The starting design is a 121-residue nanobody (VHH) modelled against a bacterial acylphosphatase. It sits along the target's C-terminal loop, touching it with all three complementarity-determining regions (CDRs) and part of the framework, and reaches onto a neighbouring helix and strands. All structures and binding effects described here are computed, and none has been measured.

Target sequence: MLKKQFVVYGIVQGVGFRYFTWKKATEIGLNGIVKNQRDGSVYILAEGSASQIDSFRDWLSHGPPSARVDRVEENDYSGTHSFGLFSVEH

Starting nanobody sequence: QVQLVESGGGLVQAGGSLRLSCAASGFTLSDSLVYWYRQAPGKEREWVAAINFFVLRIRYADSVKGRFTISRDNAKNTVYLQMNSLKPEDTAVYYCNVQYFDSSGVYYEYWGQGTQVTVSA

Modelled complex:
Amino acid sequence: MLKKQFVVYGIVQGVGFRYFTWKKATEIGLNGIVKNQRDGSVYILAEGSASQIDSFRDWLSHGPPSARVDRVEENDYSGTHSFGLFSVEH
Amino acid sequence: QVQLVESGGGLVQAGGSLRLSCAASGFTLSDSLVYWYRQAPGKEREWVAAINFFVLRIRYADSVKGRFTISRDNAKNTVYLQMNSLKPEDTAVYYCNVQYFDSSGVYYEYWGQGTQVTVSA
Repeated sequence: MLKKQFVVYGIVQGVGFRYFTWKKATEIGLNGIVKNQRDGSVYILAEGSASQIDSFRDWLSHGPPSARVDRVEENDYSGTHSFGLFSVEH
Repeated sequence: QVQLVESGGGLVQAGGSLRLSCAASGFTLSDSLVYWYRQAPGKEREWVAAINFFVLRIRYADSVKGRFTISRDNAKNTVYLQMNSLKPEDTAVYYCNVQYFDSSGVYYEYWGQGTQVTVSA
């Protein structure tokens, strides 16, 4: 299982981005979270197989039609967060 | 009006069992993600079990795996947490948490008031 974090920049808050991210991640079978950040970006923790993470990364590069994704920063997650089923946080 | 009502808490000796219930009204659980959380005195709230009704996935925290079982009764619109082989470390207030998106994609999150579980040595 890989653990990745993503920060998504663009027009990504107030446009249903968290809902579509939650739906997509759940469909793929990832564990983790999505939450809005104070700077207007969206933060995502994702845990899954390499193929699940690859599918999710590909989707994140475009996002839902209601959003404009300008940039995605991806890094390995080395923290100790106990990953539940994919959920929305605030 | 959405309501979540937890029940089934109490005082039990170590090694004993309890079954918690979370009865939902105002929506059907078949459209939601349900967590059981707990919070011990002086500690942060932590999840212990979760069920996603969309894809029928269940997950447990490592500390309760093999001892706790989450289940549902669709006819009663209720989620259960069966807690076996209880330990003093399981002493906490247990909360039901529901995450729900409506047909327009609007996010809702609801918490119950909690039910106390106390496990004596």

Numbering runs sequentially along each chain and follows no antibody scheme. In CDR1, Leu33 rests against target Leu85 and Ser87, while Tyr35 contacts target Gly84 and hydrogen-bonds to the Leu85 backbone. Framework Trp47 meets target Ser82, Phe83 and Gly84. In CDR2, Val55 touches target Thr26, and Ala50, Arg57 and Arg59 gather around target Leu85. In CDR3, Gln99 hydrogen-bonds to the backbone of target Val88, Phe101 lies against target Tyr19, Trp22 and Val88, and Tyr107 meets target Val88 and His90. Each design below carries replacements chosen by a script and is compared with the parent sequence, meaning the best design up to that point.

The first design has glycine in place of Tyr35 and proline in place of Arg59, and it ranks far lower than the start. Arg59 normally forms a salt bridge with target Glu47 and a hydrogen bond to the Phe83 backbone. Proline can supply neither, and glycine removes the ring that contacts target Gly84. Both could also disturb the nanobody's backbone, but no reliable pose emerges and their effects cannot be separated.

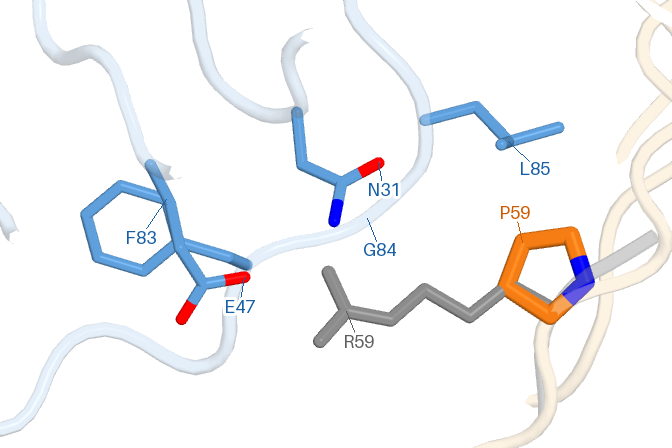
Proline (orange) in place of Arg59 (gray), with the variant laid onto the starting pose beside target Asn31, Glu47 and Leu85 (blue). Only one of the repeated predictions is pictured each time, with dashes for its possible hydrogen bonds; the text goes by what most predictions agree on, which may be fewer bonds.

With tryptophan in place of Arg57, the nanobody is predicted to bind much more weakly. The arginine hydrogen-bonds to target Asn31 and the Gly29 backbone while leaning on Leu85. A rigid indole probably cannot reproduce the reach and hydrogen bonding of this flexible side chain, although the variant cannot be placed with confidence.

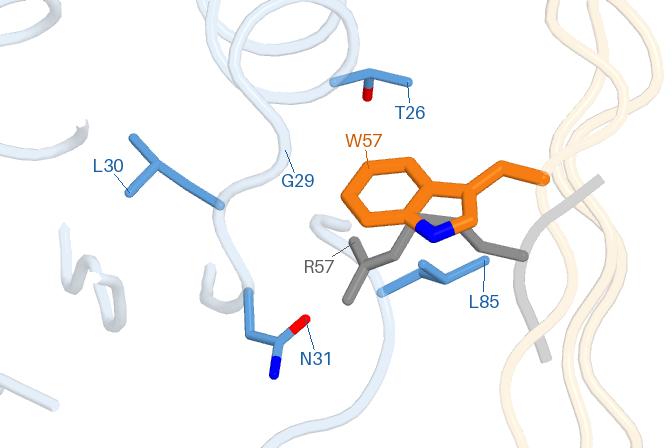
Tryptophan in place of Arg57, near target Gly29, Asn31 and Leu85.

Serine in place of Arg59 is expected to reduce affinity sharply. The new contacts are uncertain, but serine is probably too short either to reach target Glu47 or to cover Leu85 as arginine does. A change at position 59 can thus be very costly even with binder Tyr35 intact.

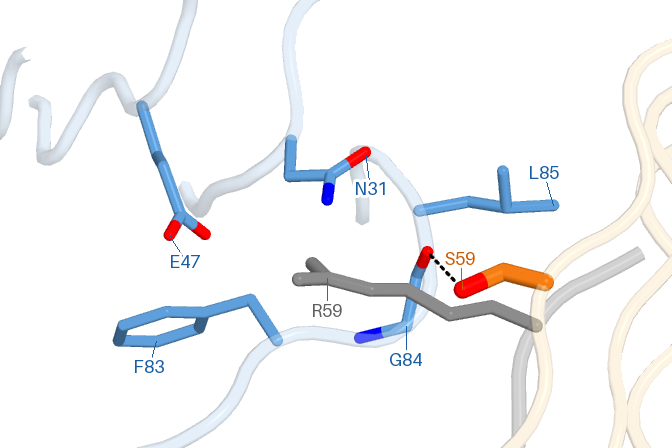
Serine in place of Arg59, with target Asn31, Glu47 and Leu85.

A design with isoleucine in place of Ala50 ranks far lower. The alanine methyl group already touches target Leu85, so a larger, branched side chain may crowd the loop against which its neighbours bind. Without a dependable pose, this remains an inference.

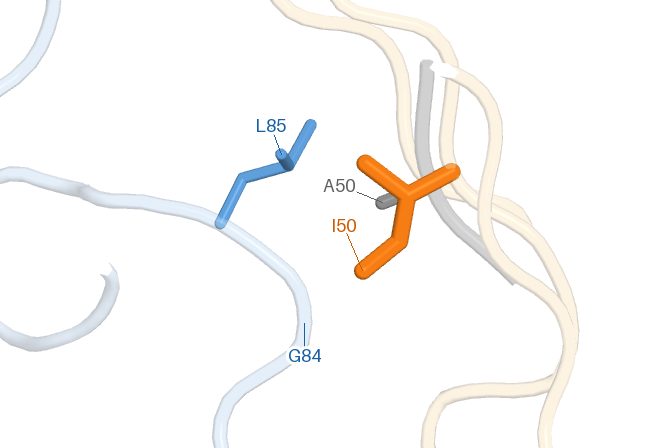
Isoleucine in place of Ala50, beside target Gly84 and Leu85.

Tyrosine in place of Arg57, together with lysine in place of Arg59, is predicted to weaken binding. Lysine keeps a positive charge, but neither new residue has the guanidinium group with which arginine can donate hydrogen bonds in several directions. The model gives no trustworthy arrangement around target Asn31 and Leu85, and the loss cannot be assigned to either replacement.

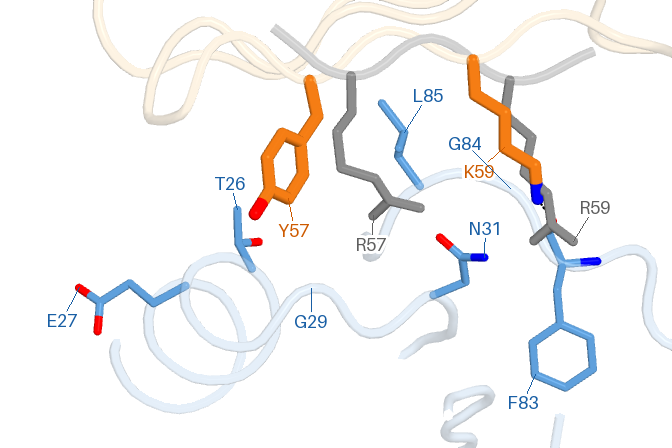
Tyrosine in place of Arg57 and lysine in place of Arg59, near target Gly29, Asn31 and Leu85.

With tyrosine in place of Phe54 in CDR2 and tyrosine in place of Gly105 in CDR3, the design ranks higher. Phe54 has no persistent contact, whereas Tyr54 lies against target Lys23 and Glu27 and hydrogen-bonds to the latter. Gly105 only grazes target Tyr19, whereas Tyr105 covers Gly16, Tyr19 and Phe20. Elsewhere, binder Arg59 gains a hydrogen bond to the target Gly84 backbone, and Phe101 reaches target Arg18. Wider coverage of the helix plausibly explains the gain, though the share of each tyrosine is unknown. Both are carried forward in the new parent sequence.

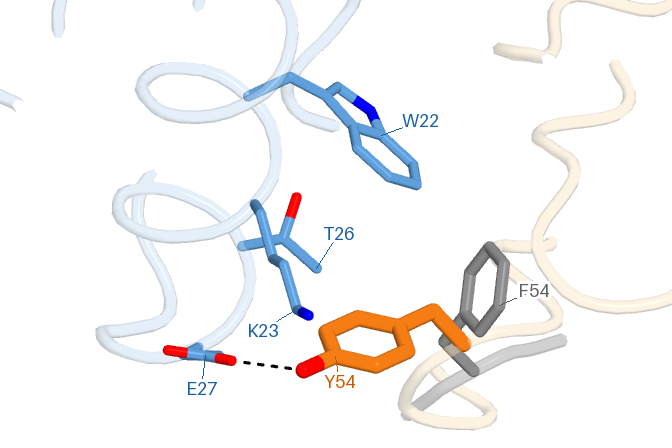
Tyrosine in place of Phe54, with target Trp22, Lys23, Thr26 and Glu27.

Serine in place of Phe101 is expected to reduce affinity relative to this parent. The phenyl ring spans target Arg18, Tyr19, Trp22 and Val88, bridging the helix and the C-terminal loop. Serine touches only Tyr19, presumably leaving a largely nonpolar site unfilled, and binder Arg59 loses its bond to target Gly84.

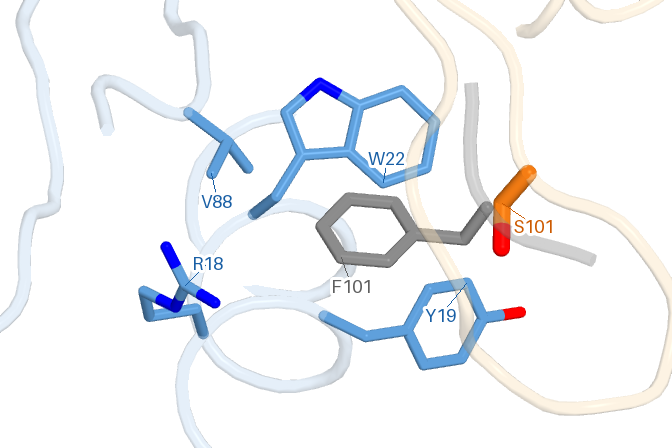
Serine in place of Phe101, among target Arg18, Tyr19, Trp22 and Val88.

Combining tyrosine in place of Leu33 with tryptophan in place of Tyr54 gives a design that ranks far lower. Tyr33 leaves target Ser87 but keeps Leu85, adds Trp22, and hydrogen-bonds to Thr26 and the Phe86 backbone. Trp54 exchanges target Lys23 and Glu27 for Trp22. The contacts do not readily explain so large a fall, although two enlarged side chains may compete for room near target Trp22. Added contacts evidently need not improve a design.

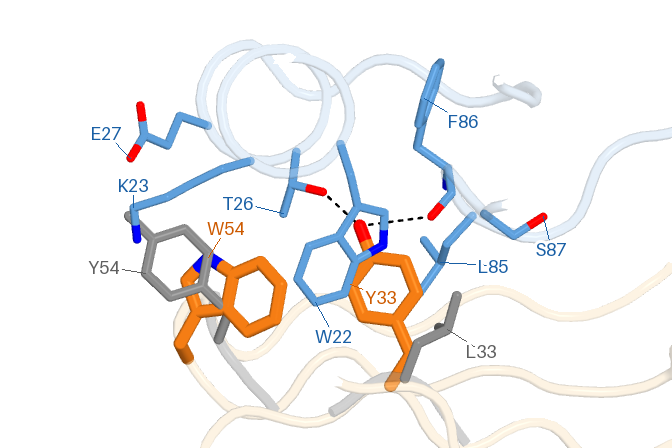
Tyrosine in place of Leu33 and tryptophan in place of Tyr54, near target Trp22, Thr26, Glu27 and Phe86.

With histidine in place of Tyr107, the nanobody is predicted to bind more tightly. The smaller ring stays against target Val88 and His90 and adds a hydrogen bond to His90, while binder Tyr54 gains contact with target Trp22. Imidazole can donate or accept a hydrogen bond at the ring itself, which may suit this spacing better than the more distant hydroxyl of tyrosine. His107 joins the two earlier replacements in the parent sequence.

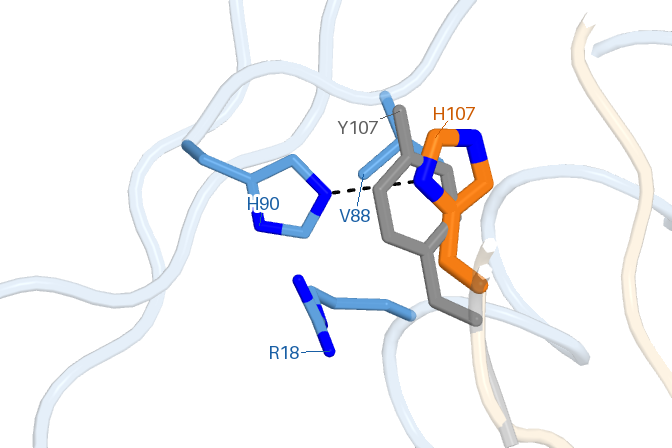
Histidine in place of Tyr107, with target Arg18, Val88 and His90.

The design with tryptophan in place of Tyr54 and tyrosine in place of Phe101 ranks lower than the updated parent. Trp54 touches target Lys23 and Thr26 but gives up Trp22 and the bond to Glu27. Tyr101 loses target Arg18, binder Tyr105 loses target Gly16, and Arg59 no longer bonds to target Gly84. Either replacement could be responsible.

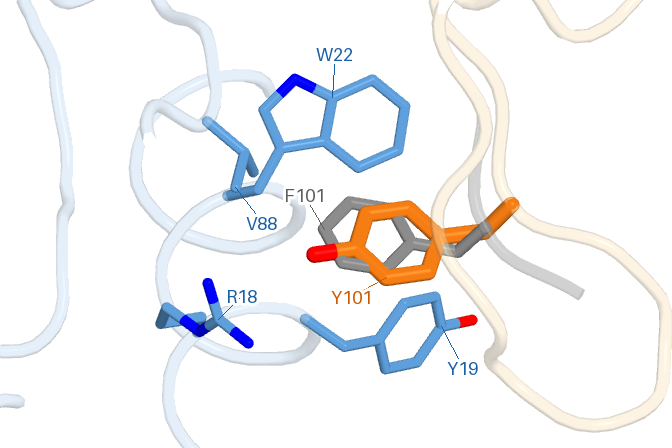
Tyrosine in place of Phe101, beside target Arg18, Tyr19, Trp22 and Val88.

Glutamate in place of Ser30 and leucine in place of Tyr54 together leave the ranking about the same. Position 30, in CDR1, makes no lasting target contact with either side chain. Leu54 keeps only target Trp22, which suggests that the hydrogen bond to Glu27 is dispensable, unless the new glutamate compensates indirectly. The parent sequence is retained.

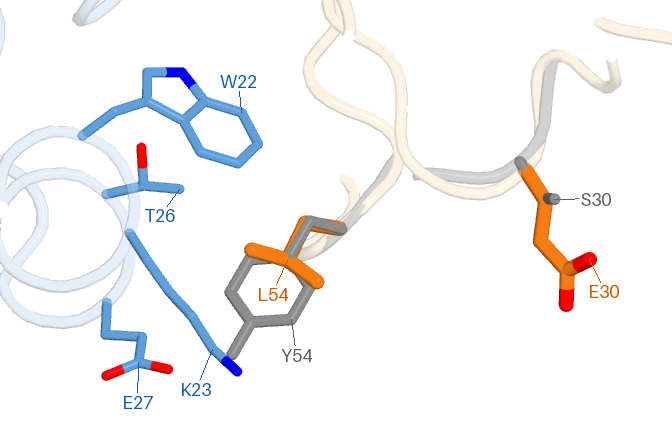
Leucine in place of Tyr54 and glutamate in place of Ser30, with target Trp22, Lys23 and Glu27.

Lysine in place of Tyr54, paired with isoleucine in place of Gln99, is expected to reduce affinity greatly. Lys54 finds no stable partner, even with target Glu27 nearby. Ile99 only brushes target Ser87 and Val88, and its hydrocarbon side chain cannot make the glutamine's hydrogen bond to the Val88 backbone. Contacts with both helix and loop are lost, so neither replacement can be singled out.

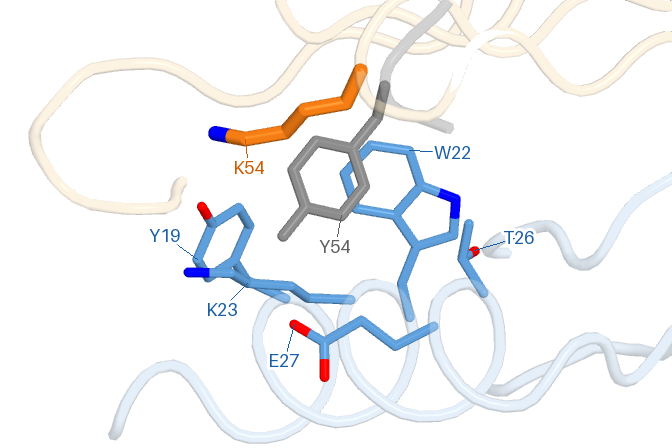
Lysine in place of Tyr54, near target Trp22, Lys23 and Glu27.

Tryptophan in place of Arg59 ranks lower. The indole still covers target Gly84 and Leu85, but the Glu47 salt bridge and the backbone bonds to Phe83 and Gly84 disappear. Binder Trp47 and Arg57 also lose hydrogen bonds, to target Ser82 and Asn31 respectively, suggesting that the bulky ring unsettles its neighbours.

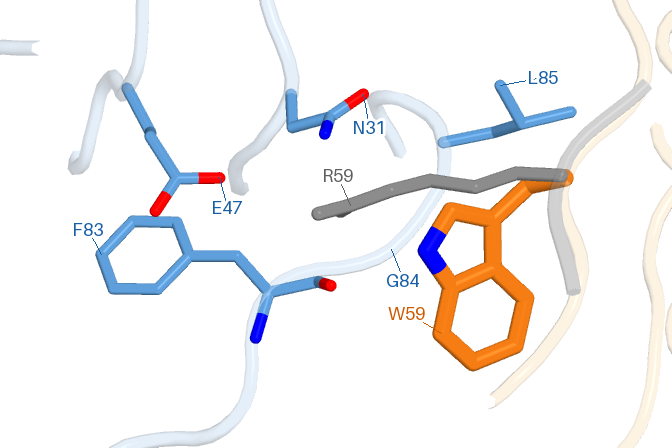
Tryptophan in place of Arg59, with target Asn31, Glu47, Gly84 and Leu85.

Tyrosine in place of Phe101, this time alone, is predicted to weaken binding. The ring keeps target Tyr19, Trp22 and Val88 but again loses Arg18, and binder Tyr105 again parts from target Gly16. Even an added hydroxyl appears to shift how CDR3 sits, which could account for some of the loss seen alongside binder Trp54.

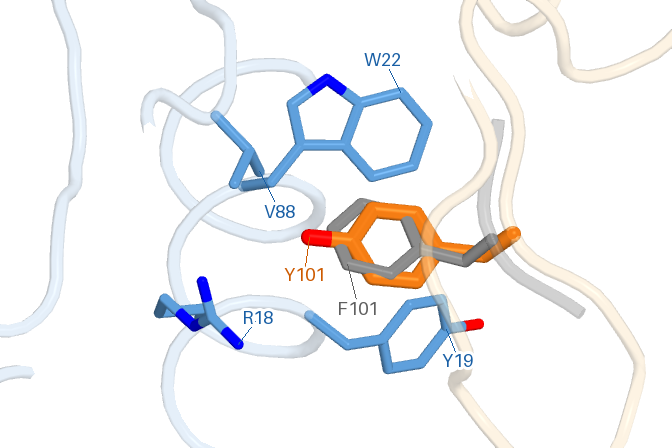
Tyrosine in place of Phe101, among target Arg18, Tyr19, Trp22 and Val88.

With valine in place of Phe101, the design ranks far lower. Valine touches target Tyr19 and Trp22 but reaches neither Arg18 nor Val88. Binder Arg59 also loses its bond to target Gly84, and Tyr105 its contact with target Gly16. Hydrophobicity alone seems insufficient here, though the contacts do not make clear why the penalty exceeds that of serine in the earlier parent.

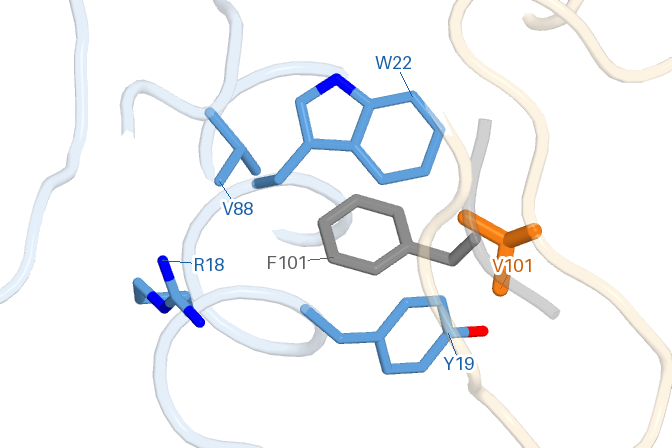
Valine in place of Phe101, with target Arg18, Tyr19, Trp22 and Val88.

Leucine in place of Arg59 leaves predicted affinity essentially unchanged. It rests on target Gly84 and Leu85 without the salt bridge or backbone hydrogen bonds, and binder His107 packs less closely with target His90. The charge at position 59 therefore appears optional. Covering the loop without disturbing nearby hydrogen bonds may matter more, with serine too small and tryptophan too large for the task. The parent sequence keeps arginine.

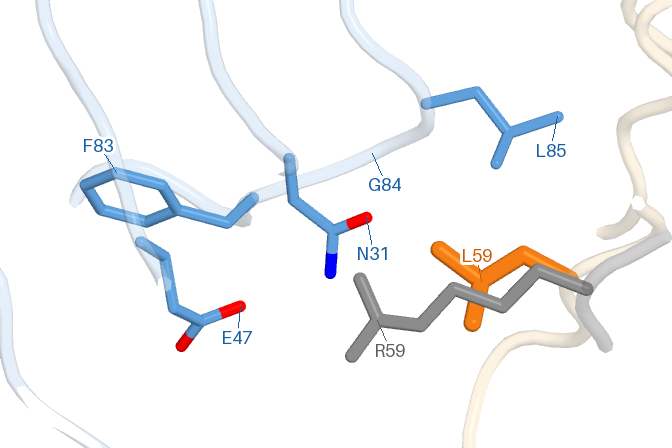
Leucine in place of Arg59, beside target Glu47, Gly84 and Leu85.

A nanobody with leucine in place of Phe101 is predicted to bind much more weakly. Like valine, leucine holds target Tyr19 and Trp22 but loses Arg18 and Val88. Surrounding contacts rearrange: target Trp22 now meets binder Leu33 and no longer Tyr54, and the bond to target Gly84 and contact with Gly16 are lost. The new arrangement apparently cannot make up for the missing ring.

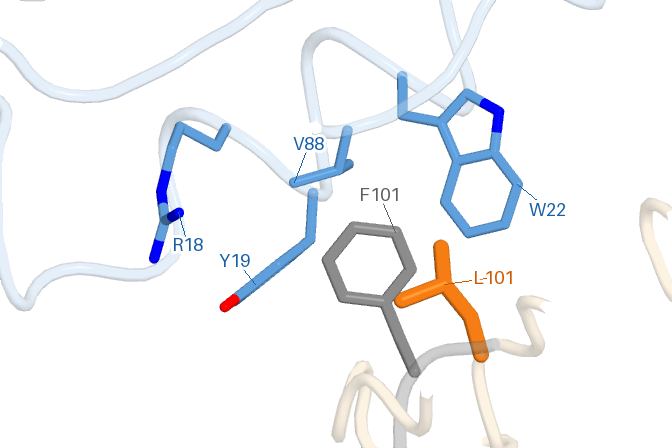
Leucine in place of Phe101, near target Arg18, Tyr19, Trp22 and Val88.

Lysine in place of Arg59 combined with leucine in place of Phe101 ranks about level with the parent sequence, which is kept. Lys59 preserves the arginine's packing, its salt bridge with target Glu47 and its bond to the Phe83 backbone. Leu101 touches target Tyr19, Trp22 and Lys23, while binder His107 loses its bond to target His90. Lysine thus offsets the large penalty of Leu101 alone, a recovery that the contacts do not explain.

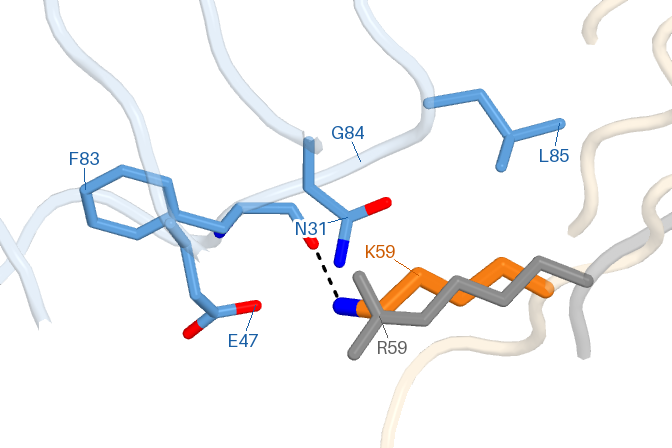
Lysine in place of Arg59, with target Asn31, Glu47, Phe83 and Leu85.

The best design overall has tyrosine in place of Phe54, tyrosine in place of Gly105 and histidine in place of Tyr107. It ranks far higher than the start, and its interface is predicted with moderate confidence.

Final nanobody sequence: QVQLVESGGGLVQAGGSLRLSCAASGFTLSDSLVYWYRQAPGKEREWVAAINFYVLRIRYADSVKGRFTISRDNAKNTVYLQMNSLKPEDTAVYYCNVQYFDSSYVHYEYWGQGTQVTVSA

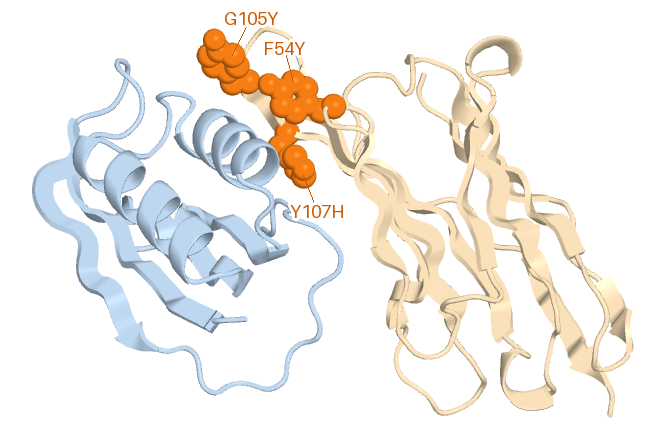
The final complex, with the target in pale blue, the nanobody in pale orange and the side chains that differ from the start as orange spheres.

Against this target, the predictions favor a binder that holds the C-terminal loop while covering the adjacent helix. Around target Leu85, they favor a small residue at binder position 50, arginine at 57, and a side chain of substantial nonpolar length at 59, where arginine and leucine fare similarly. Binder Tyr35, Trp47 and Gln99 supply hydrogen bonds to the loop's backbone, although none is tested alone, and histidine is preferred to tyrosine at 107, opposite target His90. Between loop and helix, phenylalanine at binder position 101 outranks every single replacement tried. Along the helix, tyrosines at 54 and 105 are favored as a pair, with leucine apparently tolerated at 54.

The predictions argue against added bulk at binder position 50, tryptophan at 57, serine or tryptophan at 59, and smaller or more polar residues at 101, except for leucine accompanied by Lys59. Glycine at 35, proline at 59, tyrosine at 33 or 57, tryptophan or lysine at 54, and isoleucine at 99 also warrant caution, though each is seen only within a pair of replacements.